The target is a DUF1508 domain-containing protein from unclassified Candidatus Gracilibacteria.

Its sequence, which may be one domain of the protein, is: MYKFRVSLSESKYYYFVLFSETGKVVLNSALYRTLQAVRKAMVSVKYNSSDDLKFEKIESNEKYFFTLKAGNDQIIGTSENYDSLKEVEEAIEGFKTNVGNSEVEENFSDKGWFCK

The starting antibody Fv, numbered sequentially along each chain, is: VH: EVQLQQSGPELVQPGASVKISCKTSGYSLTSDYMHWVKQSHGKSLEWIGGIDADDGDTSYKQSFKDKATLTVDKSSSTAYMELNSLTSEDSAVYYCATDTWEYWGQGTLVTVSA VL: DILLTQSPAILSVSPGERVSFSCRASQSVQAFLHWFQQRINGSPRLLIEYASSLASGIPSRFSGSGSGTDFTLTINSVESEDIADYYCQQDYDDVYTFGSGTKLEIK

This is the structural model for those sequences.
Amino acid sequence: MYKFRVSLSESKYYYFVLFSETGKVVLNSALYRTLQAVRKAMVSVKYNSSDDLKFEKIESNEKYFFTLKAGNDQIIGTSENYDSLKEVEEAIEGFKTNVGNSEVEENFSDKGWFCK
Amino acid sequence: EVQLQQSGPELVQPGASVKISCKTSGYSLTSDYMHWVKQSHGKSLEWIGGIDADDGDTSYKQSFKDKATLTVDKSSSTAYMELNSLTSEDSAVYYCATDTWEYWGQGTLVTVSA
Amino acid sequence: DILLTQSPAILSVSPGERVSFSCRASQSVQAFLHWFQQRINGSPRLLIEYASSLASGIPSRFSGSGSGTDFTLTINSVESEDIADYYCQQDYDDVYTFGSGTKLEIK
Repeated sequence: MYKFRVSLSESKYYYFVLFSETGKVVLNSALYRTLQAVRKAMVSVKYNSSDDLKFEKIESNEKYFFTLKAGNDQIIGTSENYDSLKEVEEAIEGFKTNVGNSEVEENFSDKGWFCK
Repeated sequence: EVQLQQSGPELVQPGASVKISCKTSGYSLTSDYMHWVKQSHGKSLEWIGGIDADDGDTSYKQSFKDKATLTVDKSSSTAYMELNSLTSEDSAVYYCATDTWEYWGQGTLVTVSA
Repeated sequence: DILLTQSPAILSVSPGERVSFSCRASQSVQAFLHWFQQRINGSPRLLIEYASSLASGIPSRFSGSGSGTDFTLTINSVESEDIADYYCQQDYDDVYTFGSGTKLEIK
């Protein structure tokens, strides 16, 4: 089962990391200002992953990776680097097959609603 | 546990202003954003706007931009909504709610007398 | 603004029956649709987030389905404590809107 892990950075931005069933990183999210925004981003990942046009495969300096876009063309997240375009394509197919059946873990705490 | 405690009922005259408070308390996993919602008697809920308590940035539904002013006081963990130029159409219950809609205040009844 | 139309306005059922609430959006909201319960004199209570995810502390007899423009909230075995108004709410754009509501009555 794939798993999202939501975290809050020291700069007060929310982000998620999507992990495969073996614990490998599949997708690193963009940065989001609010908890609502990062939760919507995870929903958007699931919603857009069925559309091949939302994936962009990128080659740079013998590194291969992909990005996933929302319906508004903003990047939701970026994959890890792979050694070949074939590995990127395989990672995308594994992503599309498994992301619909994923869990969410929120790994952060808050100092009350309005921190003092 | 997050709790949102709103100020008590208000009975006011037309043309006046009212300032409703929403005091937060408790340890929870939540964001620094607060929504405000209006519910007229026997009617549905209507989003007024929201405020990011960290930087004070606000957003409003267009119909409420000249009616409502949202502020926060971080030192007291309290969000405020001021409603101006009150008419009978402003008589409603007003709620504060957290960013993800999980926690709501108990509501504040505002009654604008004839 | 995105209009949410709920039907019917009133549902009247016996305890233990299965009941479904309908919410239709005037345009696609993808999966960004929430359901709330509001008991008399109470605050709204989040039941279902993002069309189908059960909110924390909500009994498993509640479920949600749908995407795009058509959404359904279901209670698979109604209990007397479920007497309330039910609202859908879209979270797709920056101007949040709520449906007109469906009142659940128990015969």

All structures and binding effects described here are inferred by computation, and none has been measured.

The first variant carries light-chain F32I, in CDR-L1, where the phenylalanine lies against target helix residues K40, V43 and S44. Predicted engagement of the target intensifies greatly, and this variant becomes the incumbent, the design against which later changes are made and judged. The isoleucine touches only target K40. Light-chain Y50 gains a hydrogen bond to target Q36, while heavy-chain S31 and T100 give up some packing. A compact hydrophobic side chain may let the helix settle more favorably against the light chain than a ring does.

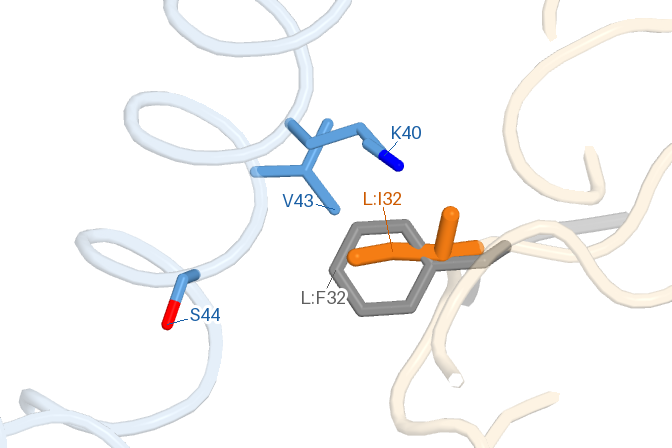
Light-chain F32I beside target K40, V43 and S44, with the old side chain gray, the new one orange and target residues blue. Only one of the repeated predictions is pictured each time, with dashes for its possible hydrogen bonds; the text goes by what most predictions agree on, which may be fewer bonds.

Heavy-chain Y27G removes a CDR-H1 tyrosine that only grazes target D110 and C115. The model suggests that it leaves affinity lower than the incumbent's. The glycine stays marginally in touch with target C115, and heavy-chain S77 loses its packing on target F114. Glycine may loosen the loop, although such faint contacts make any explanation tentative.

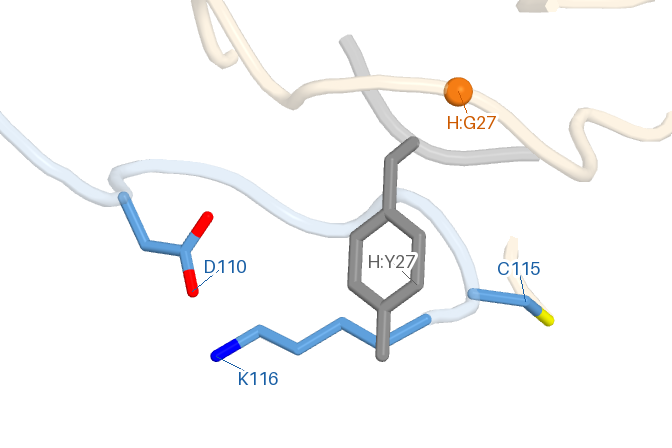
Heavy-chain Y27G with target D110, C115 and K116.

The next variant pairs heavy-chain Y33A with light-chain H34S, whose original side chains brush target T34 and Q36, respectively. The prediction is reduced binding. The alanine still brushes target T34, the serine makes no lasting contact, and light-chain Y50 ceases to pack on target K40. The larger residues may support neighboring side chains, but the loss cannot be assigned to either change.

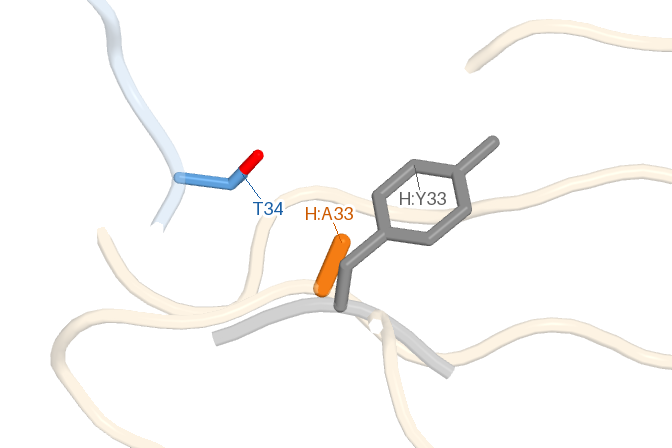
Heavy-chain Y33A with target T34.

Heavy-chain D99Y replaces a CDR-H3 aspartate that packs against target Q36 and hydrogen-bonds to its backbone. Versus the incumbent, this variant is predicted to be much the weaker binder. It yields no reliable pose, so its contacts cannot be described. Target Q36 lies near the start of a helix, where exposed backbone amides suit a small, negatively charged acceptor, and a bulky tyrosine is unlikely to fill that role.

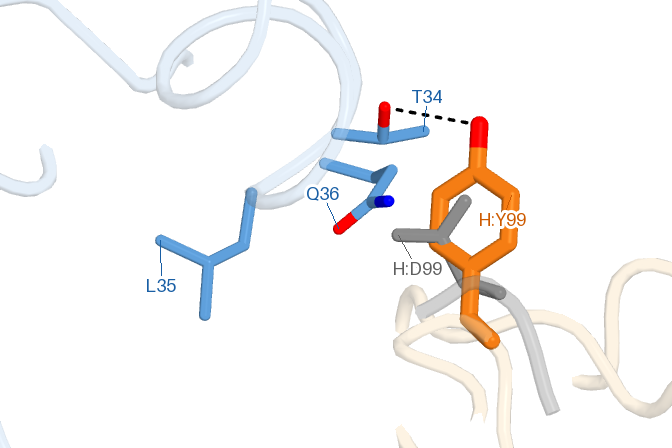
Heavy-chain D99Y with target T34, L35 and Q36.

Heavy-chain A53Y and T100I are made together. The CDR-H2 alanine rests on target W113 and F114, and the CDR-H3 threonine on target Q36. The computed outcome is a strongly destabilized complex. The tyrosine finds no stable contact, whereas the isoleucine spreads across target L35, Q36 and R39. Heavy-chain D99 and light-chain Y96 gain hydrogen bonds, but light-chain Y50 loses its bond to target Q36 and light-chain D91 its packing on target K40. Added bulk at either position may shift the helix out of its preferred seat.

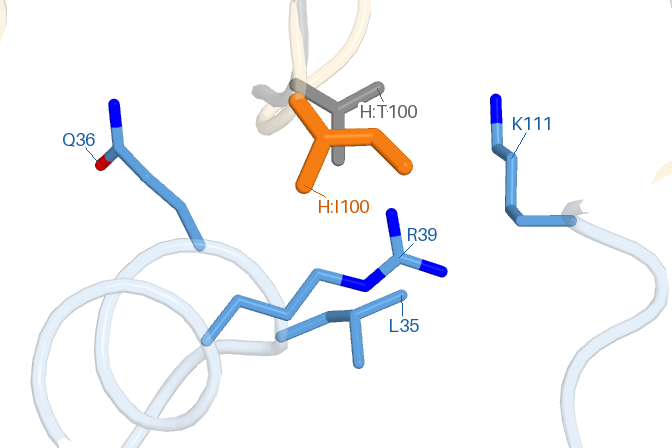
Heavy-chain T100I with target L35, Q36, R39 and K111.

Heavy-chain D99K puts a lysine in place of the aspartate that holds the backbone of target Q36. Engagement is predicted to wane sharply, and the incumbent stands. Again no trustworthy pose emerges. Lysine is long, positive and unable to accept a hydrogen bond through its side chain, so this result and the tyrosine result both point to a need for a short acceptor.

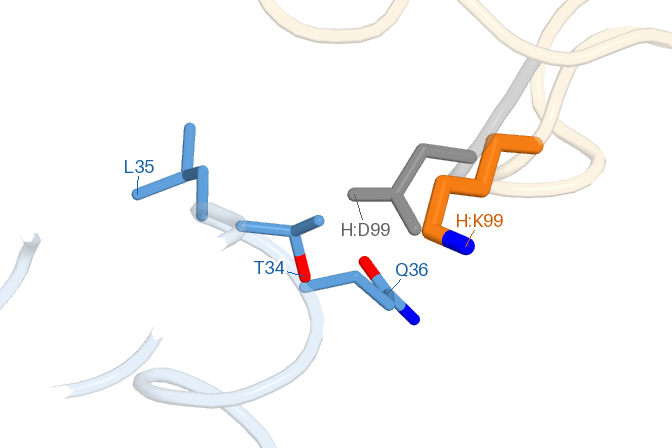
Heavy-chain D99K with target T34, L35 and Q36.

Another variant combines heavy-chain T30S and T100I. The former threonine, in CDR-H1, skims target Y14, L35 and G112, and the latter lies against target Q36. The model puts affinity lower than before. The serine only skims target L35, while the isoleucine again covers target L35, Q36 and R39. The same hydrogen bonds appear at heavy-chain D99 and light-chain Y96, but light-chain Y50 loses its bond to target Q36, and both it and light-chain D91 stop packing on target K40. This recurring rearrangement casts suspicion on the isoleucine, though it is never tested alone.

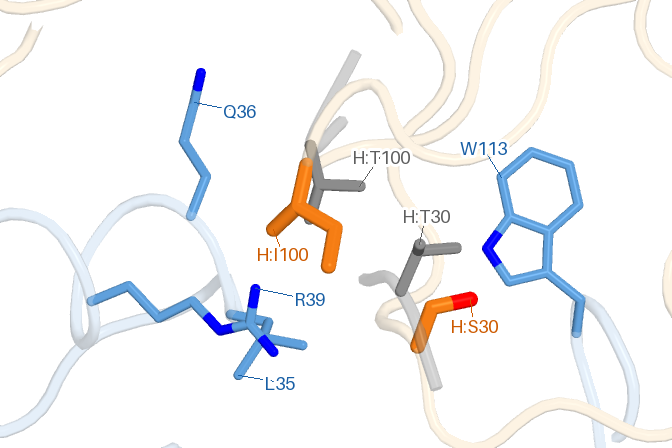
Heavy-chain T100I and T30S with target L35, Q36, R39 and W113.

Heavy-chain T30I alters the same threonine, with its light contacts to target Y14, L35 and G112. The prediction is little effect on binding, and the change is not kept. The isoleucine just reaches target K12, and heavy-chain T24 and S77 lose their packing on target F114. Neither that packing nor the threonine hydroxyl appears essential.

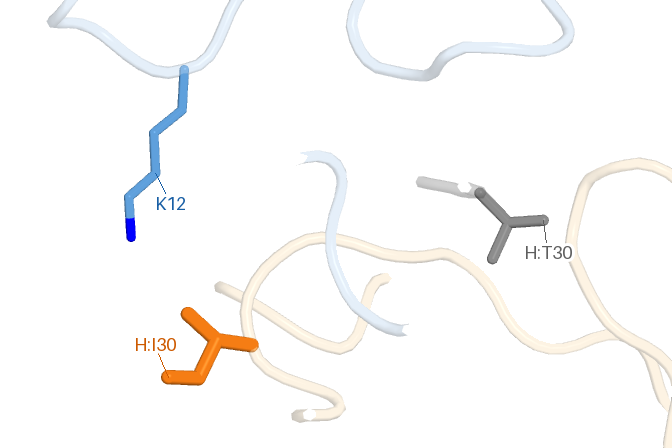
Heavy-chain T30I with target K12, the old binder superposed on the new pose.

Light-chain Q30Y exchanges a CDR-L1 glutamine that hydrogen-bonds to target S44 and packs on target Y47. Against the incumbent, the variant is expected to bind far more weakly. The tyrosine keeps the packing but not the hydrogen bond. Despite some new packing on target L35 and Q36, light-chain D91 loses its salt bridge to target K40, and light-chain Y50 its bond to target Q36. A rigid ring here may disturb polar contacts along the helix that the flexible glutamine accommodates.

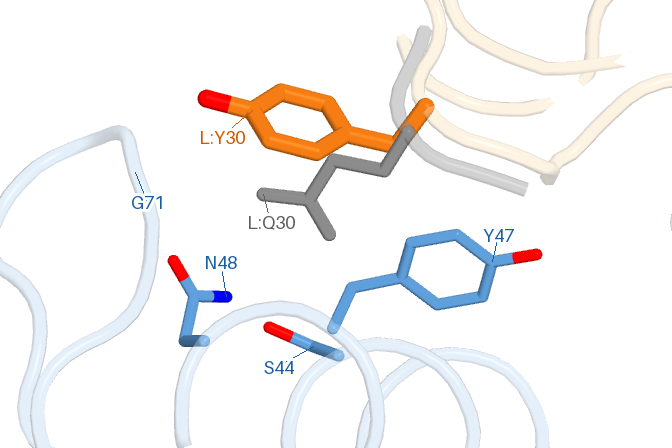
Light-chain Q30Y with target S44, Y47, N48 and G71.

Heavy-chain D55N is paired with light-chain A31K. In the incumbent, this CDR-H2 aspartate has no persistent target contact, and the CDR-L1 alanine barely reaches target V43 and Y47. The pair is predicted to stabilize the complex, and both changes pass into the new incumbent. The asparagine grazes target R33, and the lysine packs on target Y47. Laying a longer hydrocarbon chain against that ring is a plausible source of the gain, although neither change is isolated.

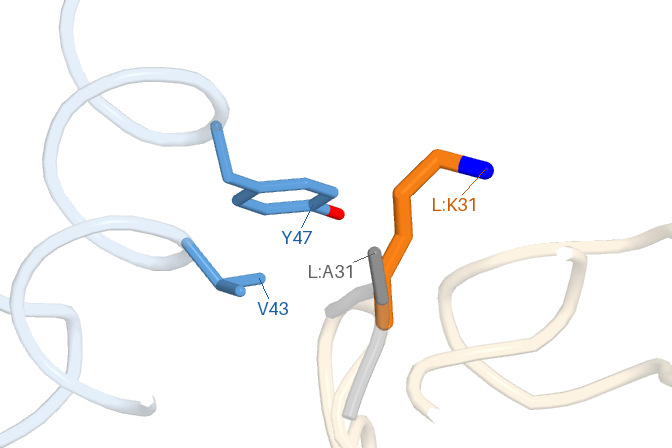
Light-chain A31K with target V43 and Y47.

Heavy-chain L29E and light-chain K31V replace a CDR-H1 leucine at the fringe of target K111 and G112 and the lysine lying on target Y47. Predicted engagement persists essentially unchanged, and neither change is adopted. The glutamate makes only glancing contact with target L35, R39 and D110, the valine preserves the packing on target Y47, and heavy-chain D32 gains a hydrogen bond to the backbone of target W113. The tyrosine ring seems to accept either side chain.

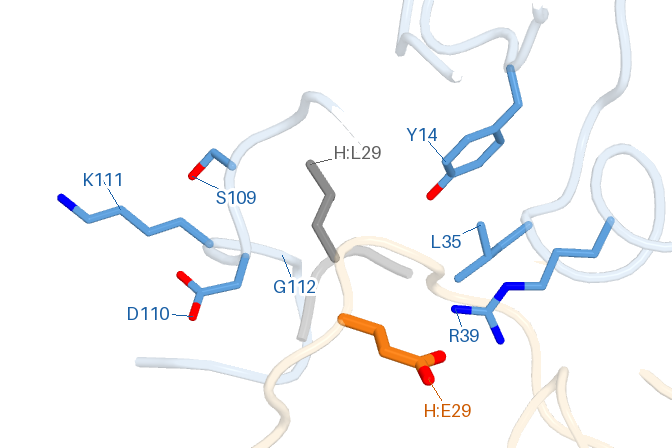
Heavy-chain L29E with target Y14, L35, R39 and S109 through G112.

Light-chain I32Y puts a tyrosine where isoleucine packs on target K40. The model suggests that affinity falls far below the incumbent's. The tyrosine packs on target K40 and V43 and hydrogen-bonds to the backbone of target K40 and S44. Heavy-chain D99 and light-chain Y96 also gain bonds to target Q36, but light-chain Y50 loses its own. Both aromatic residues tried here touch more of the helix than isoleucine and fare much worse, so how the helix is seated probably matters more than how many contacts it makes.

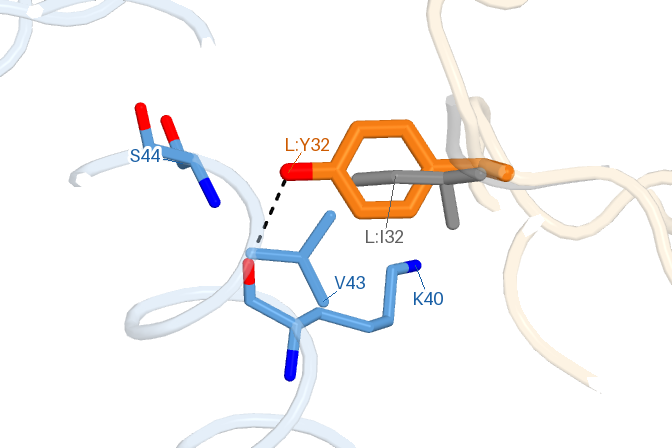
Light-chain I32Y with target K40, V43 and S44.

Heavy-chain Y27G is next combined with light-chain K31V, replacing a tyrosine that brushes target C115 and the lysine against target Y47. The prediction is no appreciable change in binding, so the incumbent remains. The glycine and valine keep those respective contacts, while heavy-chain S28 gains a hydrogen bond to target D110 and heavy-chain D32 gains bonds to target W113. These may offset the missing ring, whose earlier removal was costly, suggesting that its value depends on context.

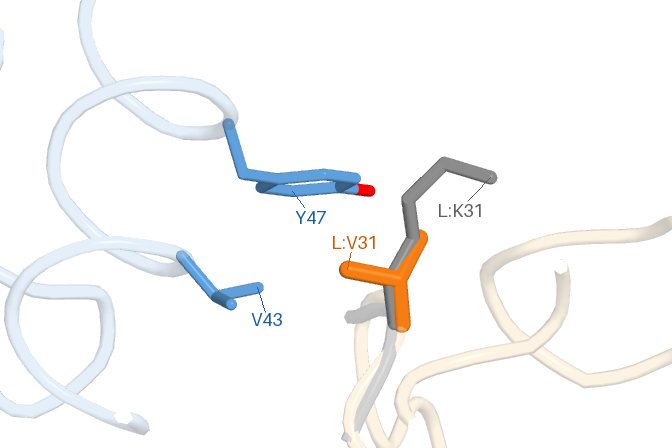
Light-chain K31V with target V43 and Y47.

Heavy-chain L29E is now joined by light-chain V29I. The leucine skims target K111 and G112, and the CDR-L1 valine has no regular target contact. Relative to the incumbent, this is probably the weaker binder in the model. Neither new residue holds a contact. Light-chain Y50 gains packing on target R39 but loses its bond to target Q36, on which light-chain D91 now packs. The glutamate was tolerated in another pairing, so the isoleucine may be reshaping CDR-L1 from within, but the contacts do not settle the cause.

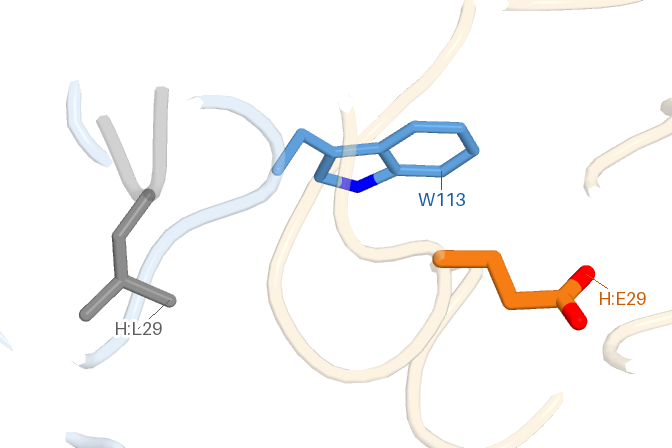
Heavy-chain L29E with target W113, the old binder superposed on the new pose.

Light-chain K31V is made alone, replacing the lysine that lies against target Y47. The computed stability of the complex is about the same, and the lysine stays. Valine packs on the same ring, with no contacts gained or lost elsewhere. The positive charge therefore seems dispensable, and nonpolar contact is probably what this position supplies.

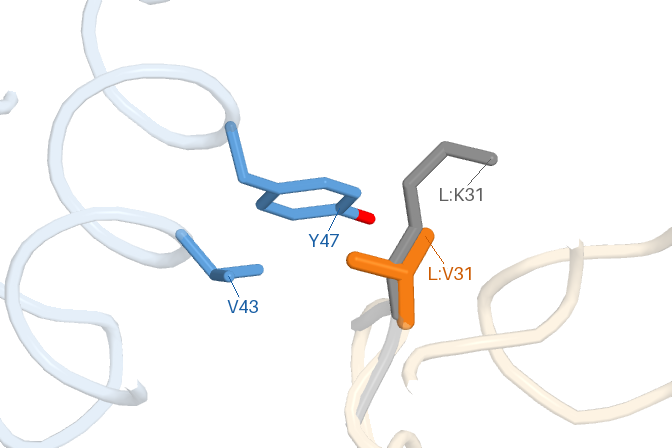
Light-chain K31V with target V43 and Y47.

Light-chain Y50H and Y92F are introduced together. The CDR-L2 tyrosine hydrogen-bonds to target Q36 and packs on target K40 and V43, while the CDR-L3 tyrosine only grazes target G71 and N72. Predicted engagement wanes greatly. The histidine packs on target R39 and V43 without bonding to target Q36, and the phenylalanine just touches target K40. The shorter reach of histidine is the likelier cause, though the second change may contribute.

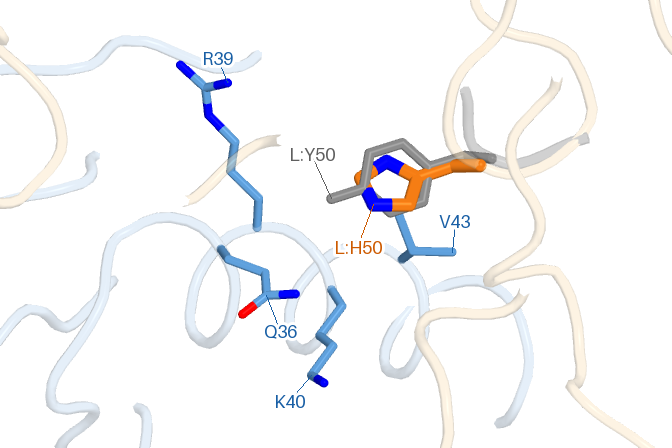
Light-chain Y50H with target Q36, R39, K40 and V43.

Heavy-chain A53V enlarges the alanine that rests on target W113. The model leaves affinity about where it was, and the change is not retained. The valine makes no steady contact, as was true of tyrosine here. This packing seems to contribute little, and a larger side chain does not extend it.

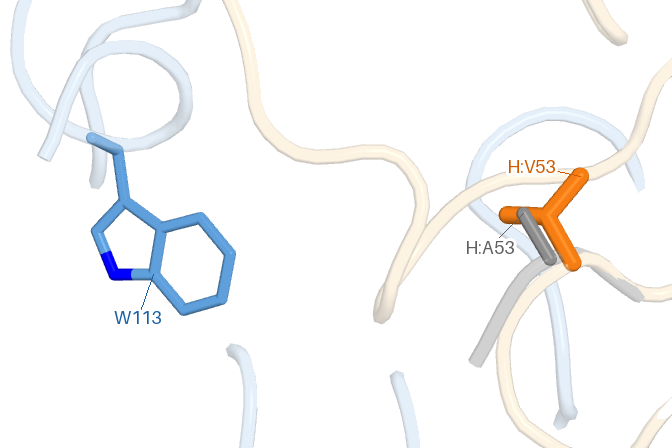
Heavy-chain A53V with target W113.

The best design overall carries light-chain F32I and A31K with heavy-chain D55N. It is predicted to bind far better than the starting antibody, with moderate confidence in the modelled interface.

Its sequence is: VH: EVQLQQSGPELVQPGASVKISCKTSGYSLTSDYMHWVKQSHGKSLEWIGGIDADNGDTSYKQSFKDKATLTVDKSSSTAYMELNSLTSEDSAVYYCATDTWEYWGQGTLVTVSA VL: DILLTQSPAILSVSPGERVSFSCRASQSVQKILHWFQQRINGSPRLLIEYASSLASGIPSRFSGSGSGTDFTLTINSVESEDIADYYCQQDYDDVYTFGSGTKLEIK

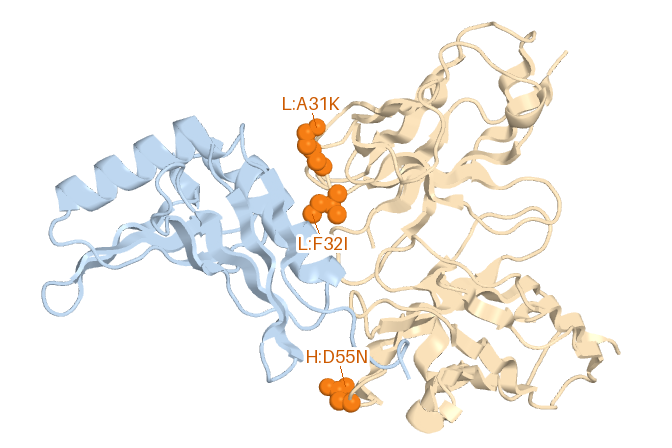
The final complex, with the target pale blue, the binder pale orange and side chains that differ from the start as orange spheres.

The predictions favor a binder organized around the target helix running from Q36 to Y47. Heavy-chain position 99 calls for a short acceptor, aspartate, against the backbone of target Q36. Light-chain Y50 should reach target Q36 with a hydrogen bond, since every variant seen to lose that bond fares worse. Light-chain D91, never itself varied, bonds to target Q36 and forms a salt bridge with target K40. Farther along the helix, the predictions favor isoleucine at light-chain 32 against target K40, with glutamine at light-chain 30 and lysine or valine at light-chain 31 against target Y47. Beside the helix, heavy-chain D52 and D54 pair with target R33, and the latter also with target K12, although their importance is untested.

The predictions argue against aromatic rings at light-chain 32, tyrosine at light-chain 30, and tyrosine or lysine at heavy-chain 99. Less firmly, because the changes come in pairs, they disfavor isoleucine at heavy-chain 100 or light-chain 29, histidine at light-chain 50, and trimming heavy-chain Y33 together with light-chain H34. Contacts with the target loop from F108 to C115 shift readily, and no change near it brings a predicted gain. Added contacts are not favored when they come at the expense of the hold on target Q36 and K40.